User: The target is a DUF234 domain-containing protein from Campylobacter.

Target sequence: MQDKIHFKSNFARFWFRYCEPNLDLLKEAKTDQVLDIIKNDFLLYCSLPFELASIKLLSHHLNIPSKLISSYWNKKDEIDIFIDQDGFIIVGEVKYKDRKICKNVLNILKAKCQNANIKPNLIVLFSKSGFSNELLSLKDDKILLFGLEHFKEILWNS

Starting minibinder: SDEERREFLRLLLRRLQRAFGPDADPFFRYLLSDPSRSPSDVLDEIFERLFVLSDDPEKVLQLILKYFSKIGFDEDSFDRLVR

Predicted starting complex, target first:
Amino acid sequence: MQDKIHFKSNFARFWFRYCEPNLDLLKEAKTDQVLDIIKNDFLLYCSLPFELASIKLLSHHLNIPSKLISSYWNKKDEIDIFIDQDGFIIVGEVKYKDRKICKNVLNILKAKCQNANIKPNLIVLFSKSGFSNELLSLKDDKILLFGLEHFKEILWNS
Amino acid sequence: SDEERREFLRLLLRRLQRAFGPDADPFFRYLLSDPSRSPSDVLDEIFERLFVLSDDPEKVLQLILKYFSKIGFDEDSFDRLVR
Repeated sequence: MQDKIHFKSNFARFWFRYCEPNLDLLKEAKTDQVLDIIKNDFLLYCSLPFELASIKLLSHHLNIPSKLISSYWNKKDEIDIFIDQDGFIIVGEVKYKDRKICKNVLNILKAKCQNANIKPNLIVLFSKSGFSNELLSLKDDKILLFGLEHFKEILWNS
Repeated sequence: SDEERREFLRLLLRRLQRAFGPDADPFFRYLLSDPSRSPSDVLDEIFERLFVLSDDPEKVLQLILKYFSKIGFDEDSFDRLVR
């Protein structure tokens, strides 16, 4: 019962994950202790909303329904973003971390594609904390980099 | 009651708005623009977008937790807000 509520609602997820188990601390006004508990886990909590927002952004950018944007997995590998539009393949990774995405993430994604016999036509990367100068300097129209500025553009202009 | 839920949301949004810089004003204007939106849906949107709107989500979380603590937000409060 509670797990279904957590899965469908960000507020319910937050409440059942952090607030309800610590109601004694909240009632005693020990909010700093509850905050410390949240801080140890918050990147994990936020990864799902960020992935969903990344799918919304990609749907808007490509002008396709978000239901066509999925993930890919096999016994070895998992790829966050996978789209196959009549043989045009798009793959991507979504990172909600306090550090920049560097070229290693791109290289790992390419290796996953090689292992799965996927030949991507377009690679998309989404980052909370931005990208290395090496990635930003790439002149490759087959690689798209989405940072927070792109999320703000869509959210504020909607 | 819907009035209690809306007052809770209004006070929470004002606290959050003070913690955010002016770059977040369009988001708060959007949230407040449709009075037919349920408080639960507005709150879900806040939590969905928390990572996008703030470079320092810790301040936002601290304000939310302090508000819950101050008003004695408990299991019954959650049930009334979500239902």

All structures and binding effects here are computed from modelled interfaces, not measured.

Binder Phe47, in helix 3, rests against the target's Asn10, Phe11 and Phe14. Would F47L be preferred over the starting design?

Advisor: Yes, it is predicted to bind better and becomes the baseline. Leucine keeps the same neighbours, while binder Phe20 and Phe27 pick up contacts with target Trp156. A smaller hydrophobic side chain may let the binder settle more comfortably.

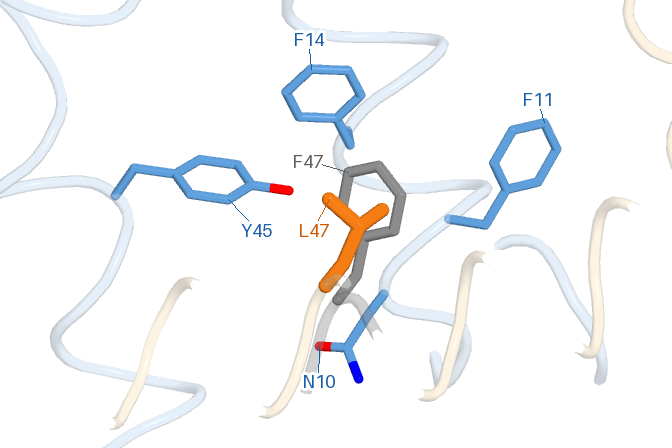
F47L beside target Asn10, Phe11, Phe14 and Tyr45, with the old side chain gray, the new one orange and target residues blue. Each close-up shows one of several predicted models, with close polar atoms joined by dashes; the discussion ignores those that don't recur across predictions.

User: Binder Phe51 lies against target Phe14, Phe42, Tyr45, Cys46 and Pro49, and binder Leu61, in helix 4, against Phe14, Leu35 and Ile38. What happens with F51L+L61N?

Advisor: Predicted binding falls sharply, so the baseline stands. The candidate has no reliable docked position. Losing a ring and putting a polar amide among hydrophobic residues could each be responsible.

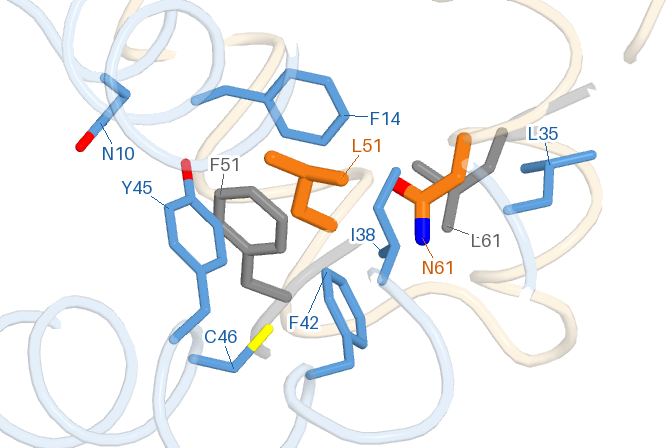
F51L+L61N with target Asn10, Phe14, Leu35, Ile38, Phe42, Tyr45 and Cys46.

User: Binder Leu53, late in helix 3, nestles among target Leu148, Phe151, Lys152, Leu155 and Trp156. Keep, cut or indifferent on L53K?

Advisor: Cut; modelled binding is far worse, and no convincing complex forms. Lysine probably fails because it brings a charge into a largely hydrophobic patch, next to the target's own positive Lys152.

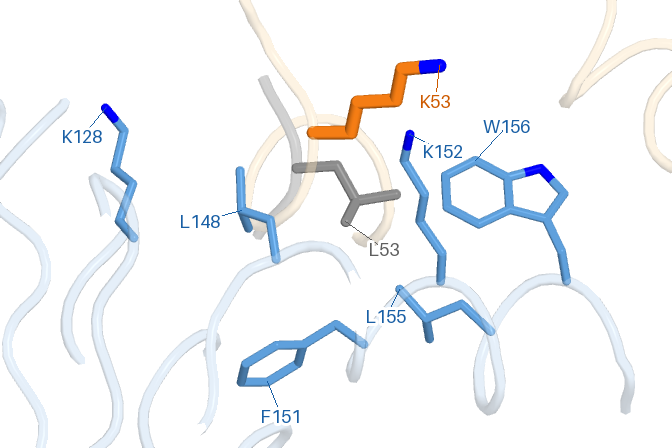
L53K with target Lys128, Leu148, Phe151, Lys152, Leu155 and Trp156.

User: Evaluate E48F+F51L. Binder Glu48 forms a salt bridge with target Lys56, and binder Phe51 occupies the pocket around target Phe42.

Advisor: Predicted affinity drops steeply, and the pair is discarded. Phe48 reaches target Ala53 and Leu155 but cannot form the salt bridge, while Leu51 retains only Phe42. Backbone hydrogen bonds to target Lys128 also disappear. Leucine may underfill the pocket, though its effect is not isolated.

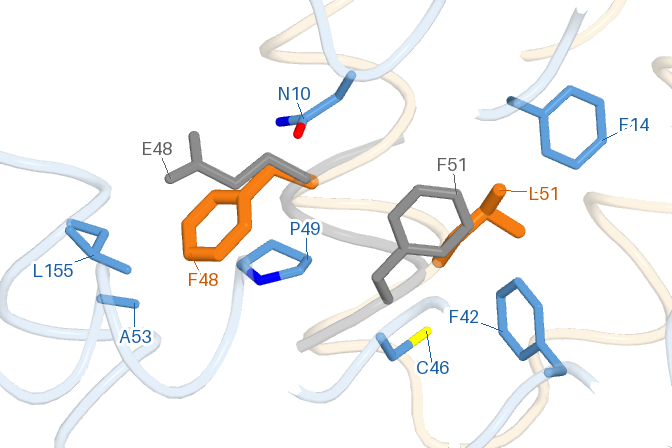
E48F+F51L with target Asn10, Phe14, Phe42, Cys46, Pro49, Ala53 and Leu155.

User: Binder Asp23, in helix 2, only grazes target Trp156, while binder Phe51 sits in that same pocket. Would D23E+F51Y be preferred over the baseline?

Advisor: Yes, the predictions favor it, and both mutations carry forward. The longer Glu23 lies against target Trp156 and forms a salt bridge with Lys152. Tyr51 keeps most of the ring's contacts, trades target Phe14 for Asn10 and hydrogen-bonds to Tyr45. Either new polar interaction could explain the gain.

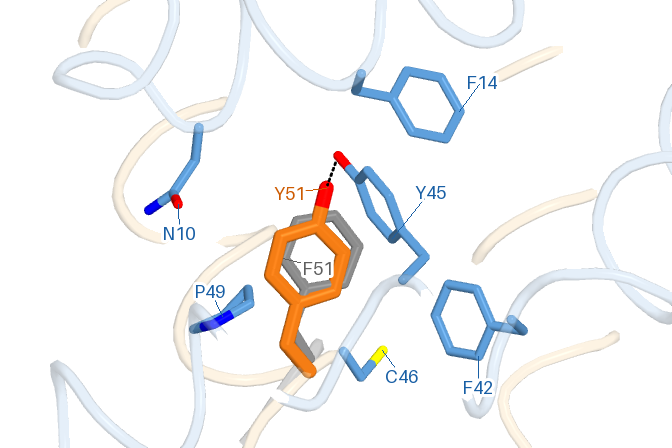
F51Y with target Asn10, Phe14, Phe42, Tyr45, Cys46 and Pro49.

User: Binder Ala24 touches target Trp156. Binder Glu58 meets Leu35 and pairs with Lys39, and the binder's loop residue Phe73 covers Trp15, Cys19, Leu23 and Leu26. What does A24G+E58D+F73M do?

Advisor: Computed binding increases, making this the baseline. Gly24 hardly reaches target Trp156, Asp58 keeps the Lys39 salt bridge but leaves Leu35, and Met73 retains all but Cys19. Binder Gln62 gains contacts with target Thr31, including a hydrogen bond, and Leu35. Helix 4 may sit better, but no single mutation can be credited.

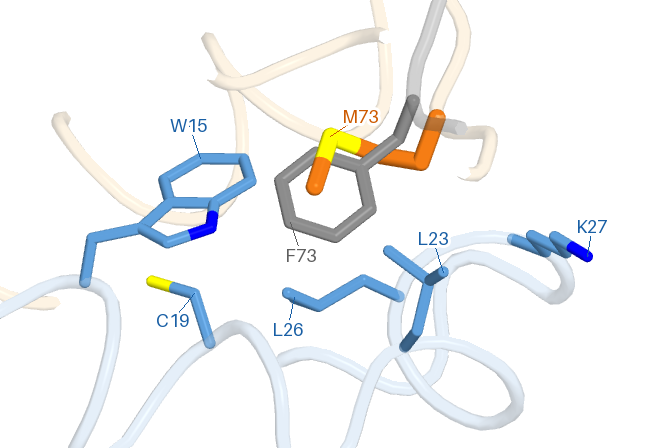
F73M with target Trp15, Cys19, Leu23, Leu26 and Lys27.

User: Binder Gln62 now hydrogen-bonds to target Thr31 and Asp32 and leans on Leu35. What's your call on Q62L?

Advisor: Indifferent; predicted binding is about flat, so glutamine stays. Leucine gives up the hydrogen bonds but still touches target Thr31 and Leu35. Those bonds may be worth little, or hydrophobic contact may compensate.

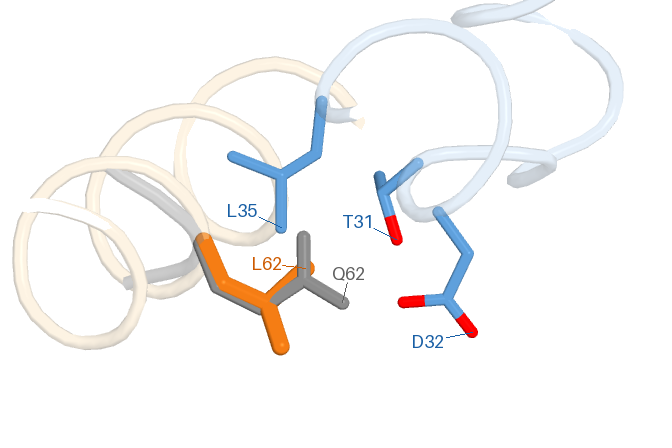
Q62L with target Thr31, Asp32 and Leu35.

User: How does D74S affect affinity? Binder Asp74, in a loop, just brushes target Leu23 and Lys27.

Advisor: Affinity is expected to decrease, so aspartate stays. Serine is equally peripheral, yet binder Val52 and Ser54 lose their backbone hydrogen bonds to target Lys128. The local contacts don't explain that distant change.

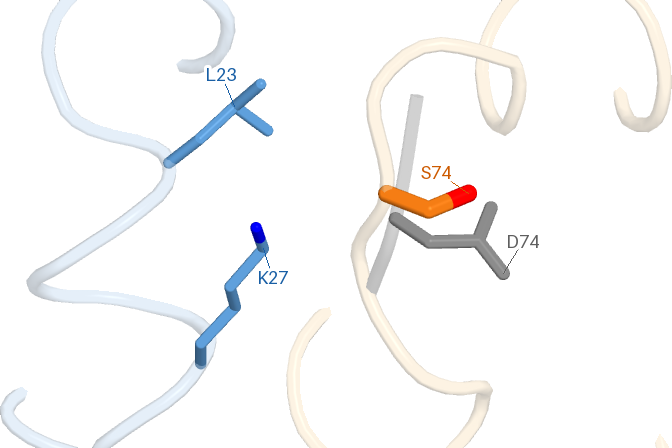
D74S with target Leu23 and Lys27.

User: Binder Leu47 adjoins target Asn10, Phe11 and Phe14, and binder Leu65, in helix 4, fits among Leu26, Thr31, Val34, Leu35 and Ile38. Would L47D+L65A beat the baseline?

Advisor: No, the baseline is predicted to bind far better. The candidate's placement becomes uncertain. Aspartate puts a charge against aromatic rings and alanine probably leaves a cavity, so either could disrupt the fit.

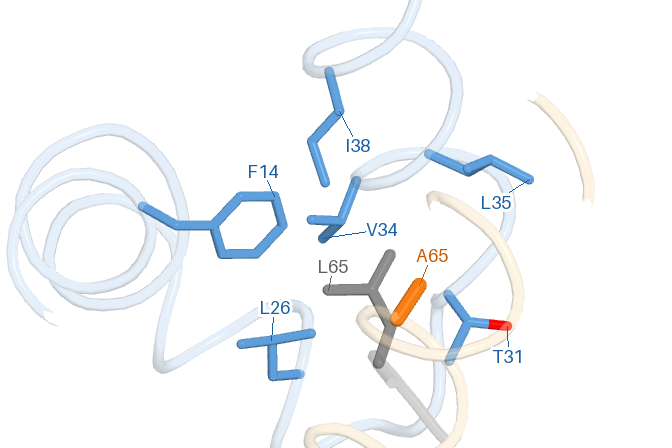
L65A with target Phe14, Leu26, Thr31, Val34, Leu35 and Ile38.

User: Binder Asp44, in helix 3, hydrogen-bonds to the backbone of target Asn10 and Phe11. What happens with D44R?

Advisor: Modelled binding decreases greatly, and the mutation is dropped. Arginine makes no lasting contact, and binder Ser40 and Leu43 lose touch with target Phe11. A carboxylate can accept hydrogen bonds from backbone NH groups at the start of a helix. Arginine's side chain cannot, which likely explains the loss.

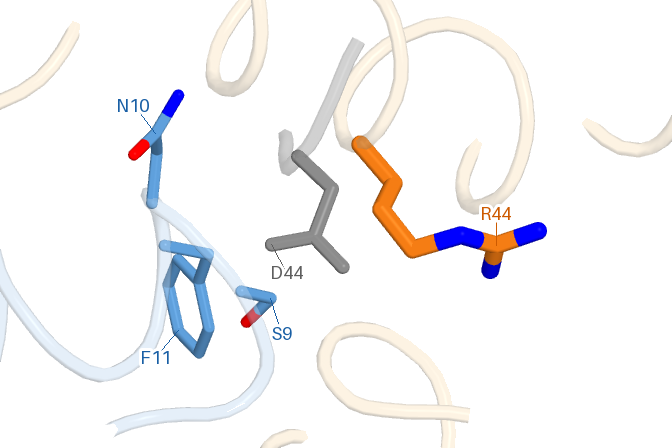
D44R with target Ser9, Asn10 and Phe11.

User: Binder Leu47 contacts target Asn10, Phe11 and Phe14, and binder Leu50 contacts Phe42. Keep or cut L47D+L50I?

Advisor: Cut; predicted binding worsens greatly. Asp47 stays near target Asn10 and Phe11 but loses Phe14, and Ile50 has no consistent partner. Both candidates carrying Asp47 fare badly, suggesting that charge is unwelcome there, though each has another mutation.

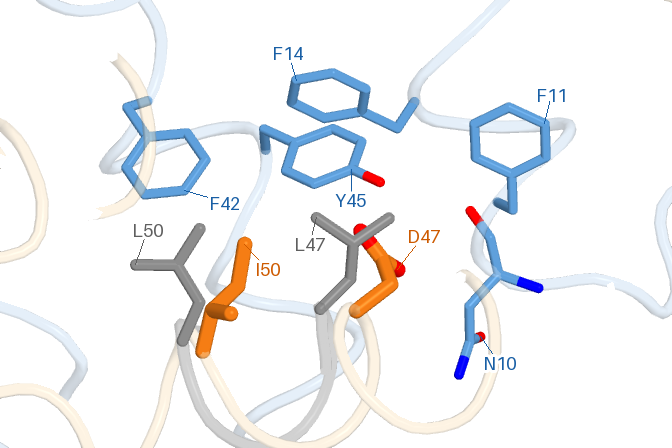
L47D+L50I with target Asn10, Phe11, Phe14, Phe42 and Tyr45.

User: Evaluate E23D+P26S+Q62L. Binder Glu23 pairs with target Lys152, binder Pro26 skims Trp156, and binder Gln62 bonds to Thr31 and Asp32.

Advisor: Computed affinity decreases, so the baseline holds. Asp23 keeps the salt bridge, Ser26 remains marginal, and Leu62 again loses the hydrogen bonds. Binder Val52 also loses its bond to target Lys128. Since Q62L alone is about neutral, suspicion falls on the helix 2 mutations, although their contacts show no clear cause.

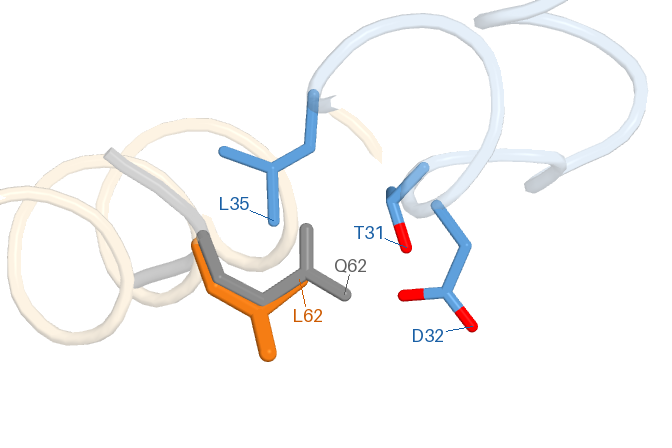
Q62L with target Thr31, Asp32 and Leu35.

User: Binder Phe78, in helix 5, lies across target Phe11, Ala12, Trp15 and Phe16, while binder Leu47 meets Asn10, Phe11 and Phe14. Would L47I+F78M be preferred?

Advisor: No, it is predicted to bind far worse than the baseline. Ile47 keeps leucine's partners, but Met78 holds only target Trp15. Losing the broad aromatic face is the more visible cost, though isoleucine's branching near the backbone may also fit poorly.

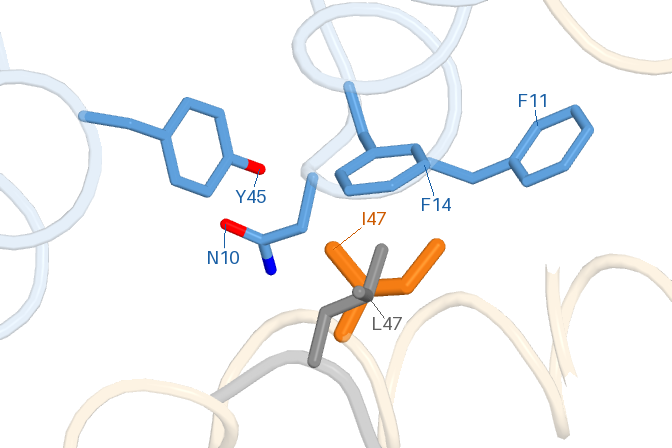
L47I with target Asn10, Phe11, Phe14 and Tyr45.

User: Binder Ser40, in helix 3, touches target Phe11, and binder Asp44 bonds to the backbone of Asn10 and Phe11. What does S40P+D44E do?

Advisor: Expected binding decreases sharply, and neither mutation is kept. Pro40 still touches target Phe11, and Glu44 preserves the bonds to the target backbone, but a bond to target Lys128 and contacts with Thr31 and Ala29 are lost elsewhere. Proline's rigidity or glutamate's extra length may shift the binder.

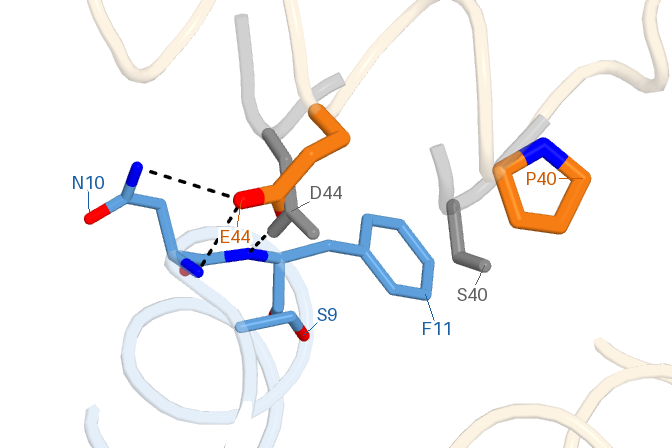
S40P+D44E with target Ser9, Asn10 and Phe11.

User: Binder Pro26 makes only glancing contact with target Trp156. What's your call on P26E?

Advisor: Cut; modelled binding worsens. Glutamate finds no stable partner. Binder Arg49 gains a hydrogen bond to target Ser158, but contacts with target Phe42 and Ala29 vanish. Proline may help shape helix 2, which would also fit the decline in the candidate containing P26S.

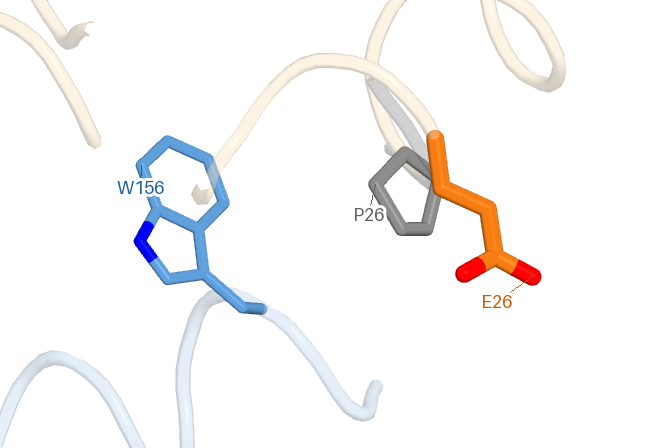
P26E with target Trp156.

User: Evaluate R49P+Y51F. Binder Arg49 lies along target Leu155 and Trp156 and bonds to Leu155's backbone. Binder Tyr51 fills the pocket by target Phe42 and bonds to Tyr45.

Advisor: Predicted affinity falls steeply, so the baseline remains. Pro49 loses arginine's contacts, and Phe51 loses the Tyr45 hydrogen bond along with target Asn10, Cys46 and Pro49. The salt bridge to target Lys152 goes too. Earlier baselines accommodate Phe51, so a proline distorting binder helix 3 is the likelier cause.

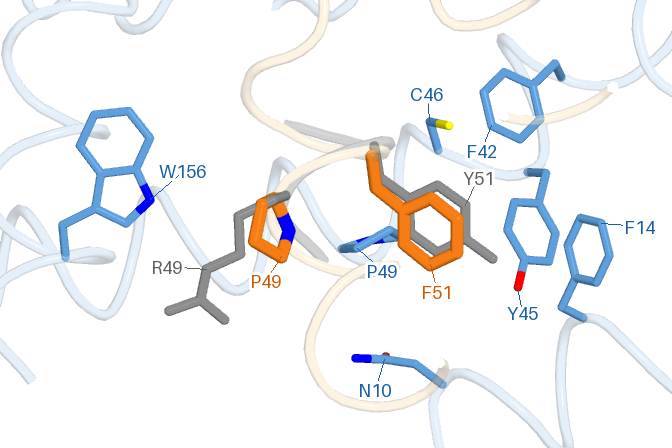
R49P+Y51F with target Asn10, Phe14, Phe42, Tyr45, Cys46, Pro49 and Trp156.

User: Which design comes out best overall?

Advisor: The one carrying D23E+A24G+F47L+F51Y+E58D+F73M. It is predicted to bind far better than the starting design, with a confidently modelled interface.

Final sequence: SDEERREFLRLLLRRLQRAFGPEGDPFFRYLLSDPSRSPSDVLDEILERLYVLSDDPDKVLQLILKYFSKIGMDEDSFDRLVR

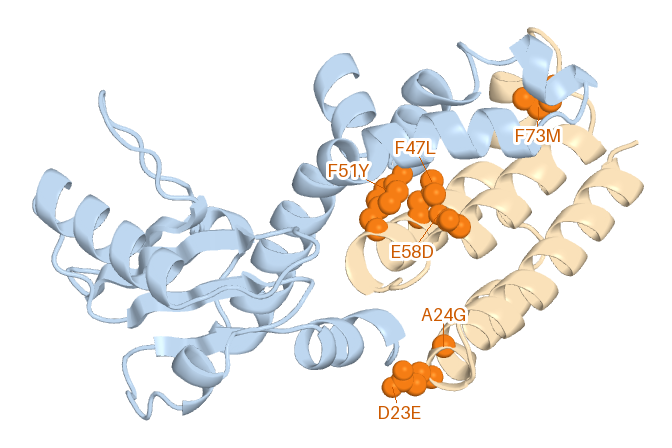
The whole final complex, with the target pale blue, the binder pale orange and side chains that differ from the start as orange spheres.

User: What does this target want from a binder?

Advisor: The predictions favor a broad hydrophobic face with well-placed polar anchors. On binder helix 3, that means a small acidic Asp44 for the target backbone at Asn10 and Phe11, Leu47 against target Phe11 and Phe14, and hydrophobic Leu53 beside target Phe151, Leu155 and Trp156. Binder position 51 appears to suit an aromatic ring, with tyrosine able to bond to target Tyr45.

Binder Leu61 and Leu65 cover the patch around target Leu35 and Ile38, and binder Phe78 covers target Phe11, Trp15 and Phe16. Acidic binder residues 23, 48 and 58 pair with target Lys152, Lys56 and Lys39, respectively. Evidence for these positions comes from combined mutations, so their individual worth is less certain. Binder position 62 accepts glutamine or leucine.

The predictions argue against lysine at binder position 53 and arginine at 44, and against replacing binder Pro26 or Asp74 merely because they make little contact. More tentatively, they disfavor charge at 47, smaller or polar side chains at 51, 61, 65 and 78 that sacrifice hydrophobic contact, and new prolines in helix 3.